A nanobody against a Hydrotalea tRNA methyltransferase

The target was tRNA1Val (adenine37-N6)-methyltransferase from Hydrotalea, possibly a single domain of it. Its binding site combined an acidic stretch of strand (Asp193 and Asp194, with Asp167 nearby), an adjoining loop (Leu190, Leu191), and helical surfaces around Ile13, Tyr17 and Lys20 and from Leu207 to Leu212.

Target sequence: MKVCTDACLFGAILANYLQKQKLNSLADIGTGTGLLSLMVAQKNKCLIDAYEIDENAALQAEQNFNRSPWHAQLRLIKGNIKTLHINKSYDWIICNPPFYENSLKSNNQHKNIAMHSQELLLEDVLNICNKCLNEQGKFAVLLPYFRSTAFISMAHQKKFFLEYKMDVKPSPKHHFFRAICIFSKQPTPLLADDTLTIREVNNNYTLPFTELLKDYYLFL

Starting nanobody: EVQLLESGGGLVQPGGSLRLSCAASGRTSSISAMGWFRQAPGKGREFVATIRVKRDITYYGDSVKGRFTISRDNSKNTAYLQMNSLRAEDTAVYYCAAALFSFLPDRRPEDFTYWGQGTQVTVSS

Folding the sequences together gives this model.
Amino acid sequence: MKVCTDACLFGAILANYLQKQKLNSLADIGTGTGLLSLMVAQKNKCLIDAYEIDENAALQAEQNFNRSPWHAQLRLIKGNIKTLHINKSYDWIICNPPFYENSLKSNNQHKNIAMHSQELLLEDVLNICNKCLNEQGKFAVLLPYFRSTAFISMAHQKKFFLEYKMDVKPSPKHHFFRAICIFSKQPTPLLADDTLTIREVNNNYTLPFTELLKDYYLFL
Amino acid sequence: EVQLLESGGGLVQPGGSLRLSCAASGRTSSISAMGWFRQAPGKGREFVATIRVKRDITYYGDSVKGRFTISRDNSKNTAYLQMNSLRAEDTAVYYCAAALFSFLPDRRPEDFTYWGQGTQVTVSS
Repeated sequence: MKVCTDACLFGAILANYLQKQKLNSLADIGTGTGLLSLMVAQKNKCLIDAYEIDENAALQAEQNFNRSPWHAQLRLIKGNIKTLHINKSYDWIICNPPFYENSLKSNNQHKNIAMHSQELLLEDVLNICNKCLNEQGKFAVLLPYFRSTAFISMAHQKKFFLEYKMDVKPSPKHHFFRAICIFSKQPTPLLADDTLTIREVNNNYTLPFTELLKDYYLFL
Repeated sequence: EVQLLESGGGLVQPGGSLRLSCAASGRTSSISAMGWFRQAPGKGREFVATIRVKRDITYYGDSVKGRFTISRDNSKNTAYLQMNSLRAEDTAVYYCAAALFSFLPDRRPEDFTYWGQGTQVTVSS
């Protein structure tokens, strides 16, 4: 479950943020086993199309959707979203793009080369959003913190405007490691930003973290 | 475990000015925004103003825009509400509130986790 902490945090923020939004349709790009889609559906009535290229993950996500109380809101779409013909516009797009957080320092260049042909790149997310969001549409992304400034600049060049940002660190003694960003197709200044620390020095979860996750019955 | 203590309320004539203060204590590093709400008798809590801790971004209710100014002292964990050009309809109990997140727009009482006990402001001739 250690891989799920930042994904669970992202899902909880999205589920709460979306309650204040008008939306009927949402796409979850690279849904994996469906975690973000399930968390959003728990608090929001929107219809969710969850896209996943990996066959095993897609099968697991579909099983998870069918077993959930929200199955009527959730649809799995198996395939490569970069090549699928998508003729619909979404009110929202969410994405936790895959990245490899391996500790092997000597392999960073090799991983970049090996991933080039099949990976969903951050630039691909922007191209998909440009094609698939309606004019009032918004999208949210979970990013490595190191990549966030460059991605925000790239998004602005493509006329996506940062509306909200949350910078996340594991504890007070750590550097920021994740950023959650929400963008609008309509021009907007940055309307709010937050910082969140997951754990206190004593290794207990912080109050903001537990408040966000309390309804999801995790380790609270 | 954040405690909020308001001060600065009182009686003032129409057209006058008053400055409210809200001192936060306890686990204040968890606060992302501070704000003010008010409640007249028989009414719900009305949004007055908010300020985000990180960037000092402010928002105001329509009825006070241009007359009230929210500000913050970074070193004291204190928010201030400068109220100018006061009117009889500004009479209310003013509550300080603190939020753990600055989700947009946070103009509803349910978006705030901590509340002060309130301070009375009375505007009368």

All structures and binding outcomes here were predicted by computer, and none was measured. Each round introduced mutations into the incumbent, the best nanobody so far. Numbering runs sequentially along each chain and follows no antibody scheme.

Round 1. The p.Tyr59Leu + p.Leu100Met variant was predicted to bind about as tightly as the starting incumbent, which was retained. In CDR2, Tyr59 had only grazed the target's Leu191, and leucine found no lasting contact. In CDR3, Met100 kept leucine's packing against the target's Leu207 and Glu211 and added Pro208, a conservative exchange with no evident net benefit.

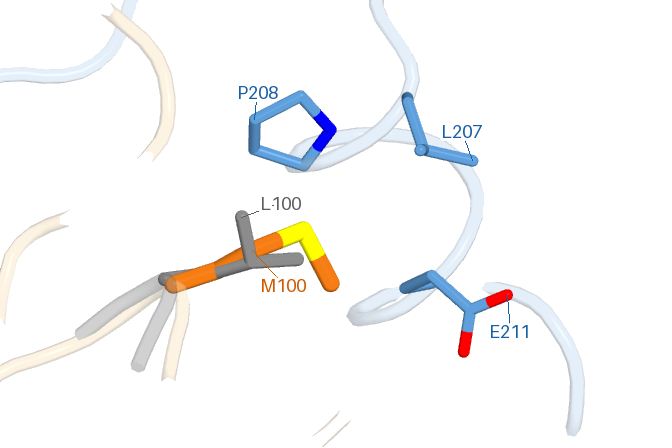
The p.Leu100Met mutation beside target Leu207, Pro208 and Glu211, with the old side chain gray, the new one orange and target residues blue. Throughout, dashed lines are the polar contacts of just the one model drawn; the discussion ignores those that don't recur across predictions.

Round 2. For p.Arg52Gln + p.Lys54Arg, both in CDR2, computed binding rose greatly, and the variant became the incumbent. Arg52 had scarcely reached the target, whereas Gln52 hydrogen-bonded to the backbone of its Leu191 and Asp193 and rested on Ala192. Lys54 had formed a salt bridge with target Asp193; Arg54 bridged both Asp193 and Asp167 and bonded to the Asp194 backbone. Arginine's broad guanidinium group can serve several acceptors at once, although the credit could not be divided between the mutations.

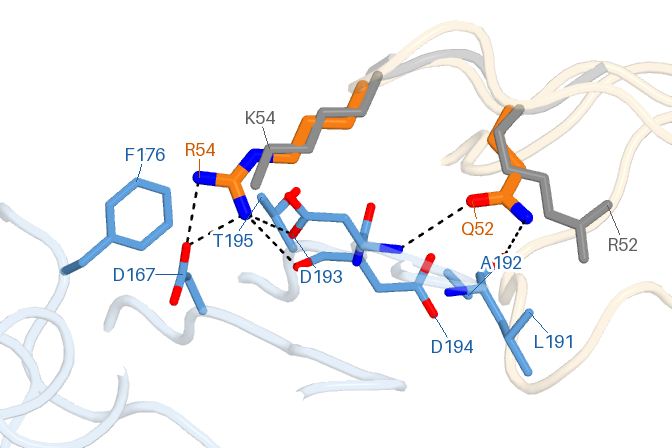
The p.Arg52Gln + p.Lys54Arg mutations with target Asp167 and Leu191 through Thr195.

Round 3. The binder with p.Ile57Val was expected to bind less avidly than the incumbent and was set aside. Ile57, in CDR2, had lain against the target's Leu190 and Leu191, while valine, one carbon smaller, held no steady contact. Gln52 and Arg54 each lost a hydrogen bond to the target backbone, suggesting that this hydrophobic contact helped seat the whole loop.

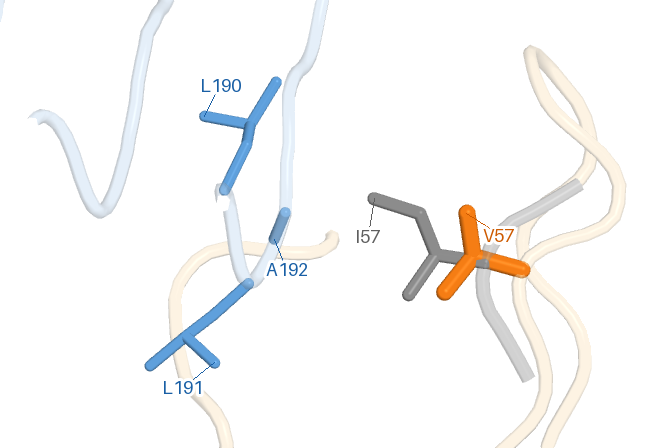
The p.Ile57Val mutation with target Leu190, Leu191 and Ala192.

Round 4. The pair p.Ser32Lys + p.Leu104Gly destabilized the modelled complex and was not kept. In CDR1, Ser32 had hydrogen-bonded to target Asp194; lysine lay against that residue and bonded to Thr195 instead. In CDR3, Gly104 gave up leucine's packing on target Tyr17 and Lys20. The binder's Gln52 also lost its bond to the Asp193 backbone. This round could not separate the two mutations.

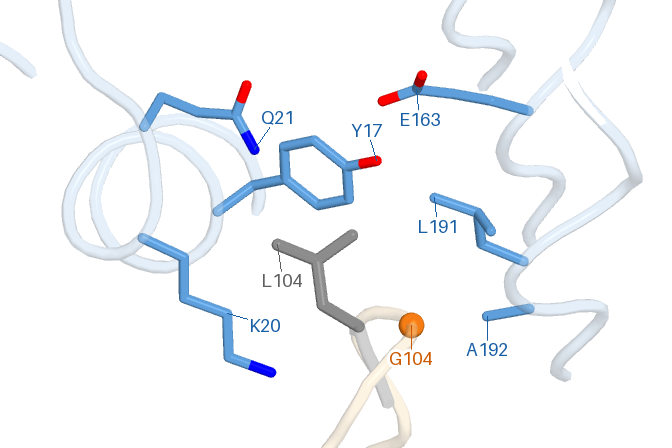
The p.Leu104Gly mutation among target Tyr17, Lys20, Leu191 and Ala192.

Round 5. Once p.Arg54Asn + p.Phe101Arg was made, the predicted grip was far looser, and the incumbent stood. No reliable bound arrangement emerged, so new contacts could not be read. Asparagine removed the charge that had paired with target Asp167 and Asp193, while arginine put a charge where Phe101 of CDR3 had nestled against target Met166, Pro208 and Leu212. Either could have been damaging.

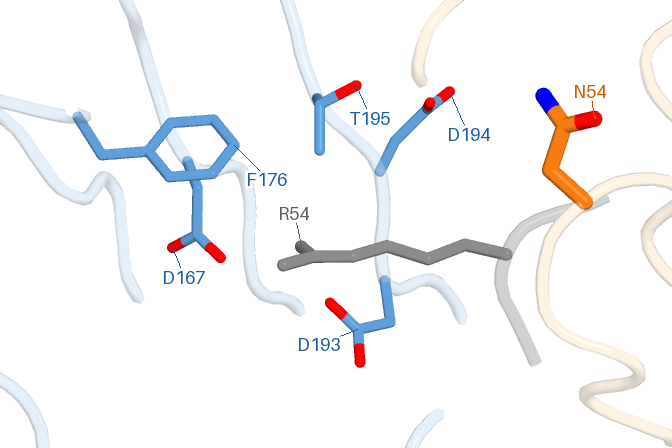
The p.Arg54Asn mutation with target Asp167, Asp193, Asp194 and Thr195.

Round 6. The p.Arg54Thr + p.Tyr59Phe variant was predicted to bind less tightly than the incumbent and was dropped. Short, neutral Thr54 only brushed target Asp193, forfeiting both salt bridges. Tyr59 had by now been hydrogen-bonding to the target's Leu191 backbone, a bond that phenylalanine, lacking the hydroxyl, did not make. Both polar losses plausibly contributed.

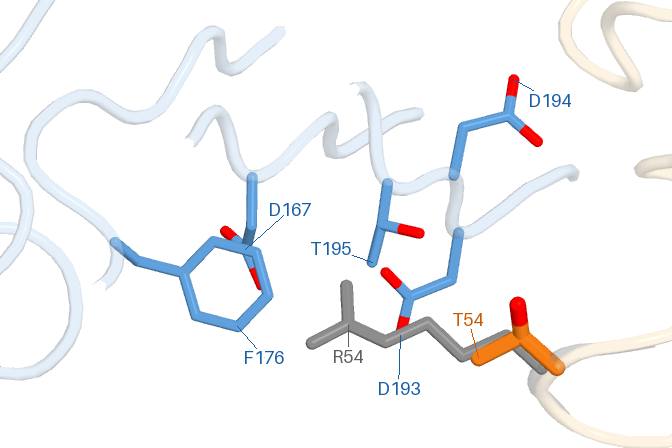
The p.Arg54Thr mutation with target Asp167, Asp193, Asp194 and Thr195.

Round 7. For p.Gln52Arg + p.Ile57Thr, computed binding fell steeply, leaving the incumbent in place. The restored Arg52 bonded to the target's Leu191 backbone but missed that of Asp193, and the smaller, polar Thr57 lost hold of Leu190 and Leu191. Arg54, though unmutated, lost its salt bridge to target Asp167. The CDR2 contacts thus appeared to depend on one another.

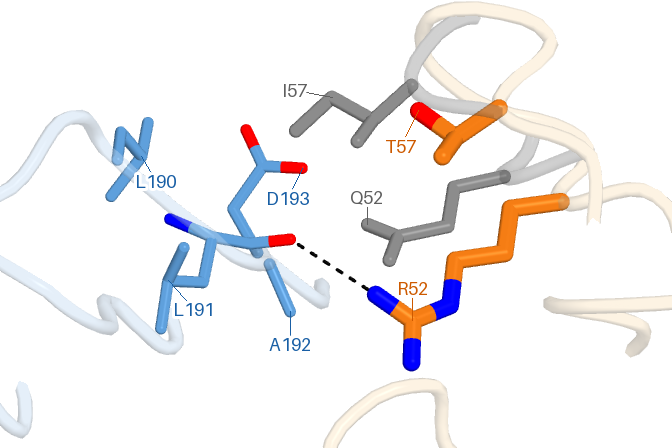
The p.Gln52Arg + p.Ile57Thr mutations with target Leu190 through Asp193.

Round 8. The binder with p.Phe101Asn was expected to bind less avidly than the incumbent and was discarded. Asparagine still touched target Leu212 and hydrogen-bonded to the Pro208 backbone, but left Met166. The neighbouring binder residue Phe103 also came away from target Tyr17 and Tyr164. A new hydrogen bond was apparently poor compensation for a large ring on this hydrophobic surface.

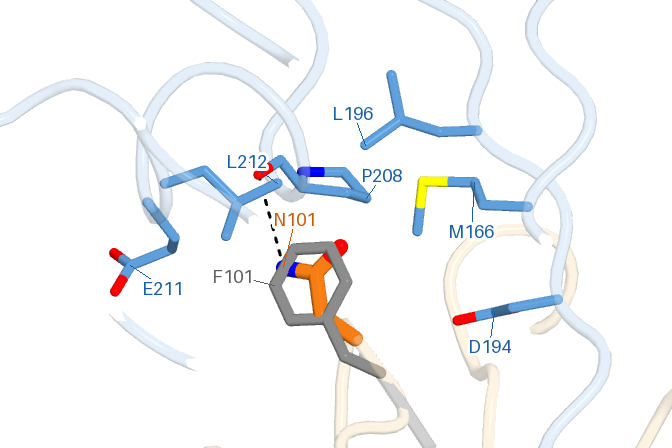
The p.Phe101Asn mutation among target Met166, Pro208, Glu211 and Leu212.

Round 9. The single mutation p.Leu104Gly stabilized the modelled complex and entered the incumbent. Glycine surrendered the packing on target Tyr17 and Lys20 and only skimmed Leu191 and Ala192, so its own contacts did not explain the gain. Elsewhere, the binder's Arg27, Arg54 and Ile57 gained packing on target Leu207, Asp194 and Ala192 respectively, perhaps because a more flexible CDR3 let the nanobody resettle. The result also pointed to Lys32 as the liability in round 4.

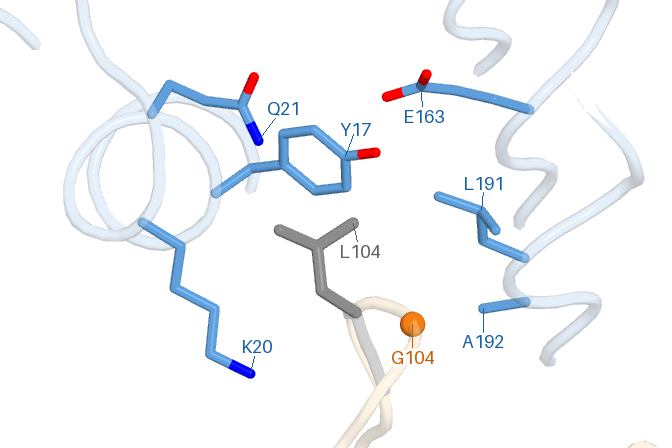
The p.Leu104Gly mutation among target Tyr17, Lys20, Leu191 and Ala192.

Round 10. Once p.Arg54Thr + p.Ile57Phe was made, the predicted grip slackened greatly, and the pair was rejected. Phe57 covered target Leu190, Leu191 and Ala192, where isoleucine had lately touched only Ala192. Thr54 bonded to the target's Asp193 backbone but could replace neither of arginine's salt bridges. The wider hydrophobic contact seemingly did not make up for the lost charge pairing.

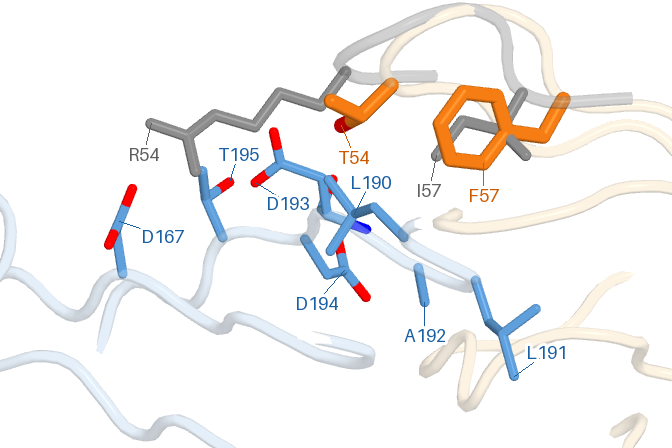
The p.Arg54Thr + p.Ile57Phe mutations with target Asp167 and Leu190 through Thr195.

Round 11. The p.Ser102Val + p.Phe103Leu variant was predicted to bind more tightly and became the incumbent. In CDR3, Val102 kept serine's backbone hydrogen bond to target Asp194, added another to Tyr164, and packed against Ala192 and Asp194. Leu103 retained target Ile13 and Asn16 but released Tyr17 and Tyr164. Valine favors extended backbones, which may have suited the adjacent target strands, though neither mutation was tested alone.

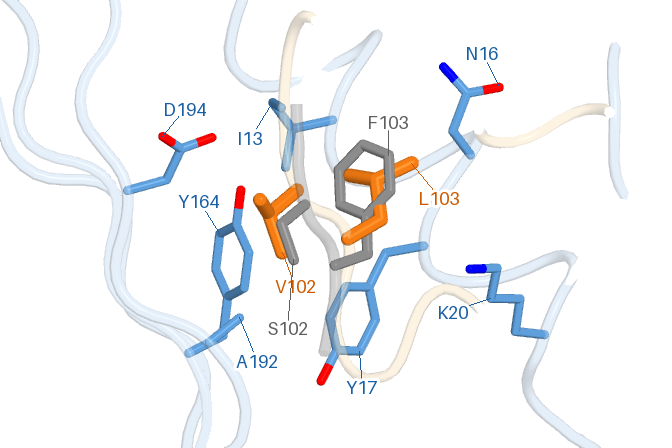
The p.Ser102Val + p.Phe103Leu mutations with target Ile13, Asn16, Tyr17, Tyr164, Ala192 and Asp194.

Round 12. For p.Val102Asp + p.Gly104Ala, computed binding dropped sharply, and the incumbent remained. Asp102 lost valine's packing and the bond to target Tyr164, and brought a negative charge near Asp194, a likely source of repulsion. Ala104 gained packing on target Leu191 and a backbone bond to Tyr17, but the binder's Gln52 and Tyr59 both lost their bonds to the Leu191 backbone.

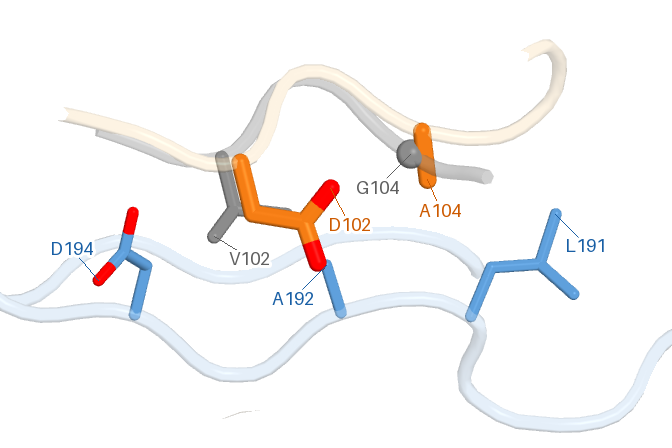
The p.Val102Asp + p.Gly104Ala mutations with target Leu191, Ala192 and Asp194.

Round 13. The binder with p.Ile57Phe + p.Asp106Ser was expected to bind about as avidly as the incumbent, which was kept. Phe57 again spread over target Leu190 to Ala192, while Ser106 in CDR3 gave up aspartate's salt bridge to target Lys20. The effects may have cancelled, or both may have been small. Phenylalanine's apparent tolerance here cast further suspicion on Thr54 in round 10.

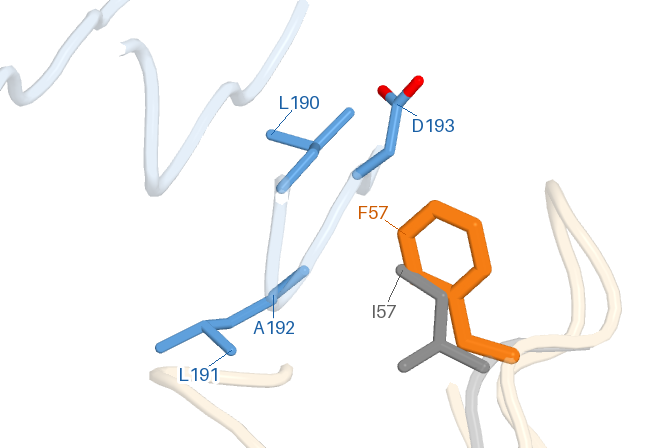
The p.Ile57Phe mutation with target Leu190 through Asp193.

Round 14. The pair p.Tyr59Pro + p.Gly104Pro left the stability of the modelled complex about unchanged and was not adopted. Pro59 lost tyrosine's hydrogen bond and packing with target Leu191. Pro104 sat against target Tyr17, Tyr164, Leu191 and Ala192, which glycine had merely grazed. That packing may have offset the loss, and it suggested that flexibility at position 104 was not essential.

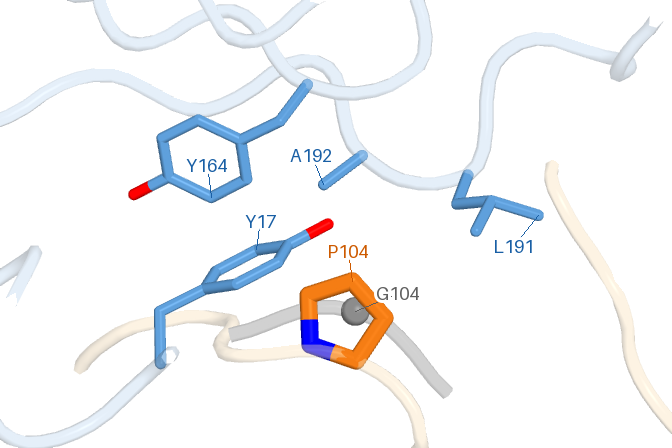
The p.Gly104Pro mutation with target Tyr17, Tyr164, Leu191 and Ala192.

The best design was therefore the incumbent from round 11, carrying p.Arg52Gln + p.Lys54Arg + p.Ser102Val + p.Phe103Leu + p.Leu104Gly. It was predicted to bind far better than the starting nanobody, with a confidently modelled interface.

Final nanobody: EVQLLESGGGLVQPGGSLRLSCAASGRTSSISAMGWFRQAPGKGREFVATIQVRRDITYYGDSVKGRFTISRDNSKNTAYLQMNSLRAEDTAVYYCAAALFVLGPDRRPEDFTYWGQGTQVTVSS

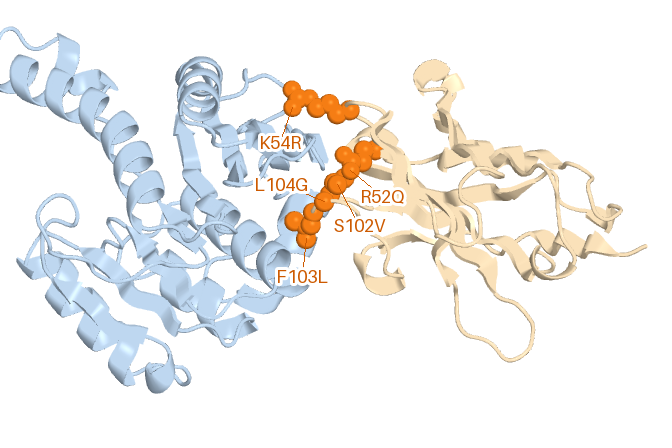
The whole final complex, with the target pale blue, the binder pale orange and side chains that differ from the start as orange spheres.

Overall, the predictions favored a CDR2 matched to the target's acidic strand and the loop beside it: arginine at 54 spanning Asp167 and Asp193, glutamine at 52 bonding to the backbone, and a hydrophobic residue at least as large as isoleucine at 57. In CDR3 they favored phenylalanine at 101 against the target's Leu212, valine at 102 together with leucine at 103, and glycine over leucine at 104. Binder positions 59, 100 and 106 appeared more forgiving, though each was changed only in combination. The predictions argued against valine at 57 and asparagine at 101. On evidence from paired mutations, they also disfavored short neutral residues at 54, lysine at 32, and an acidic residue at 102 beside the target's aspartates.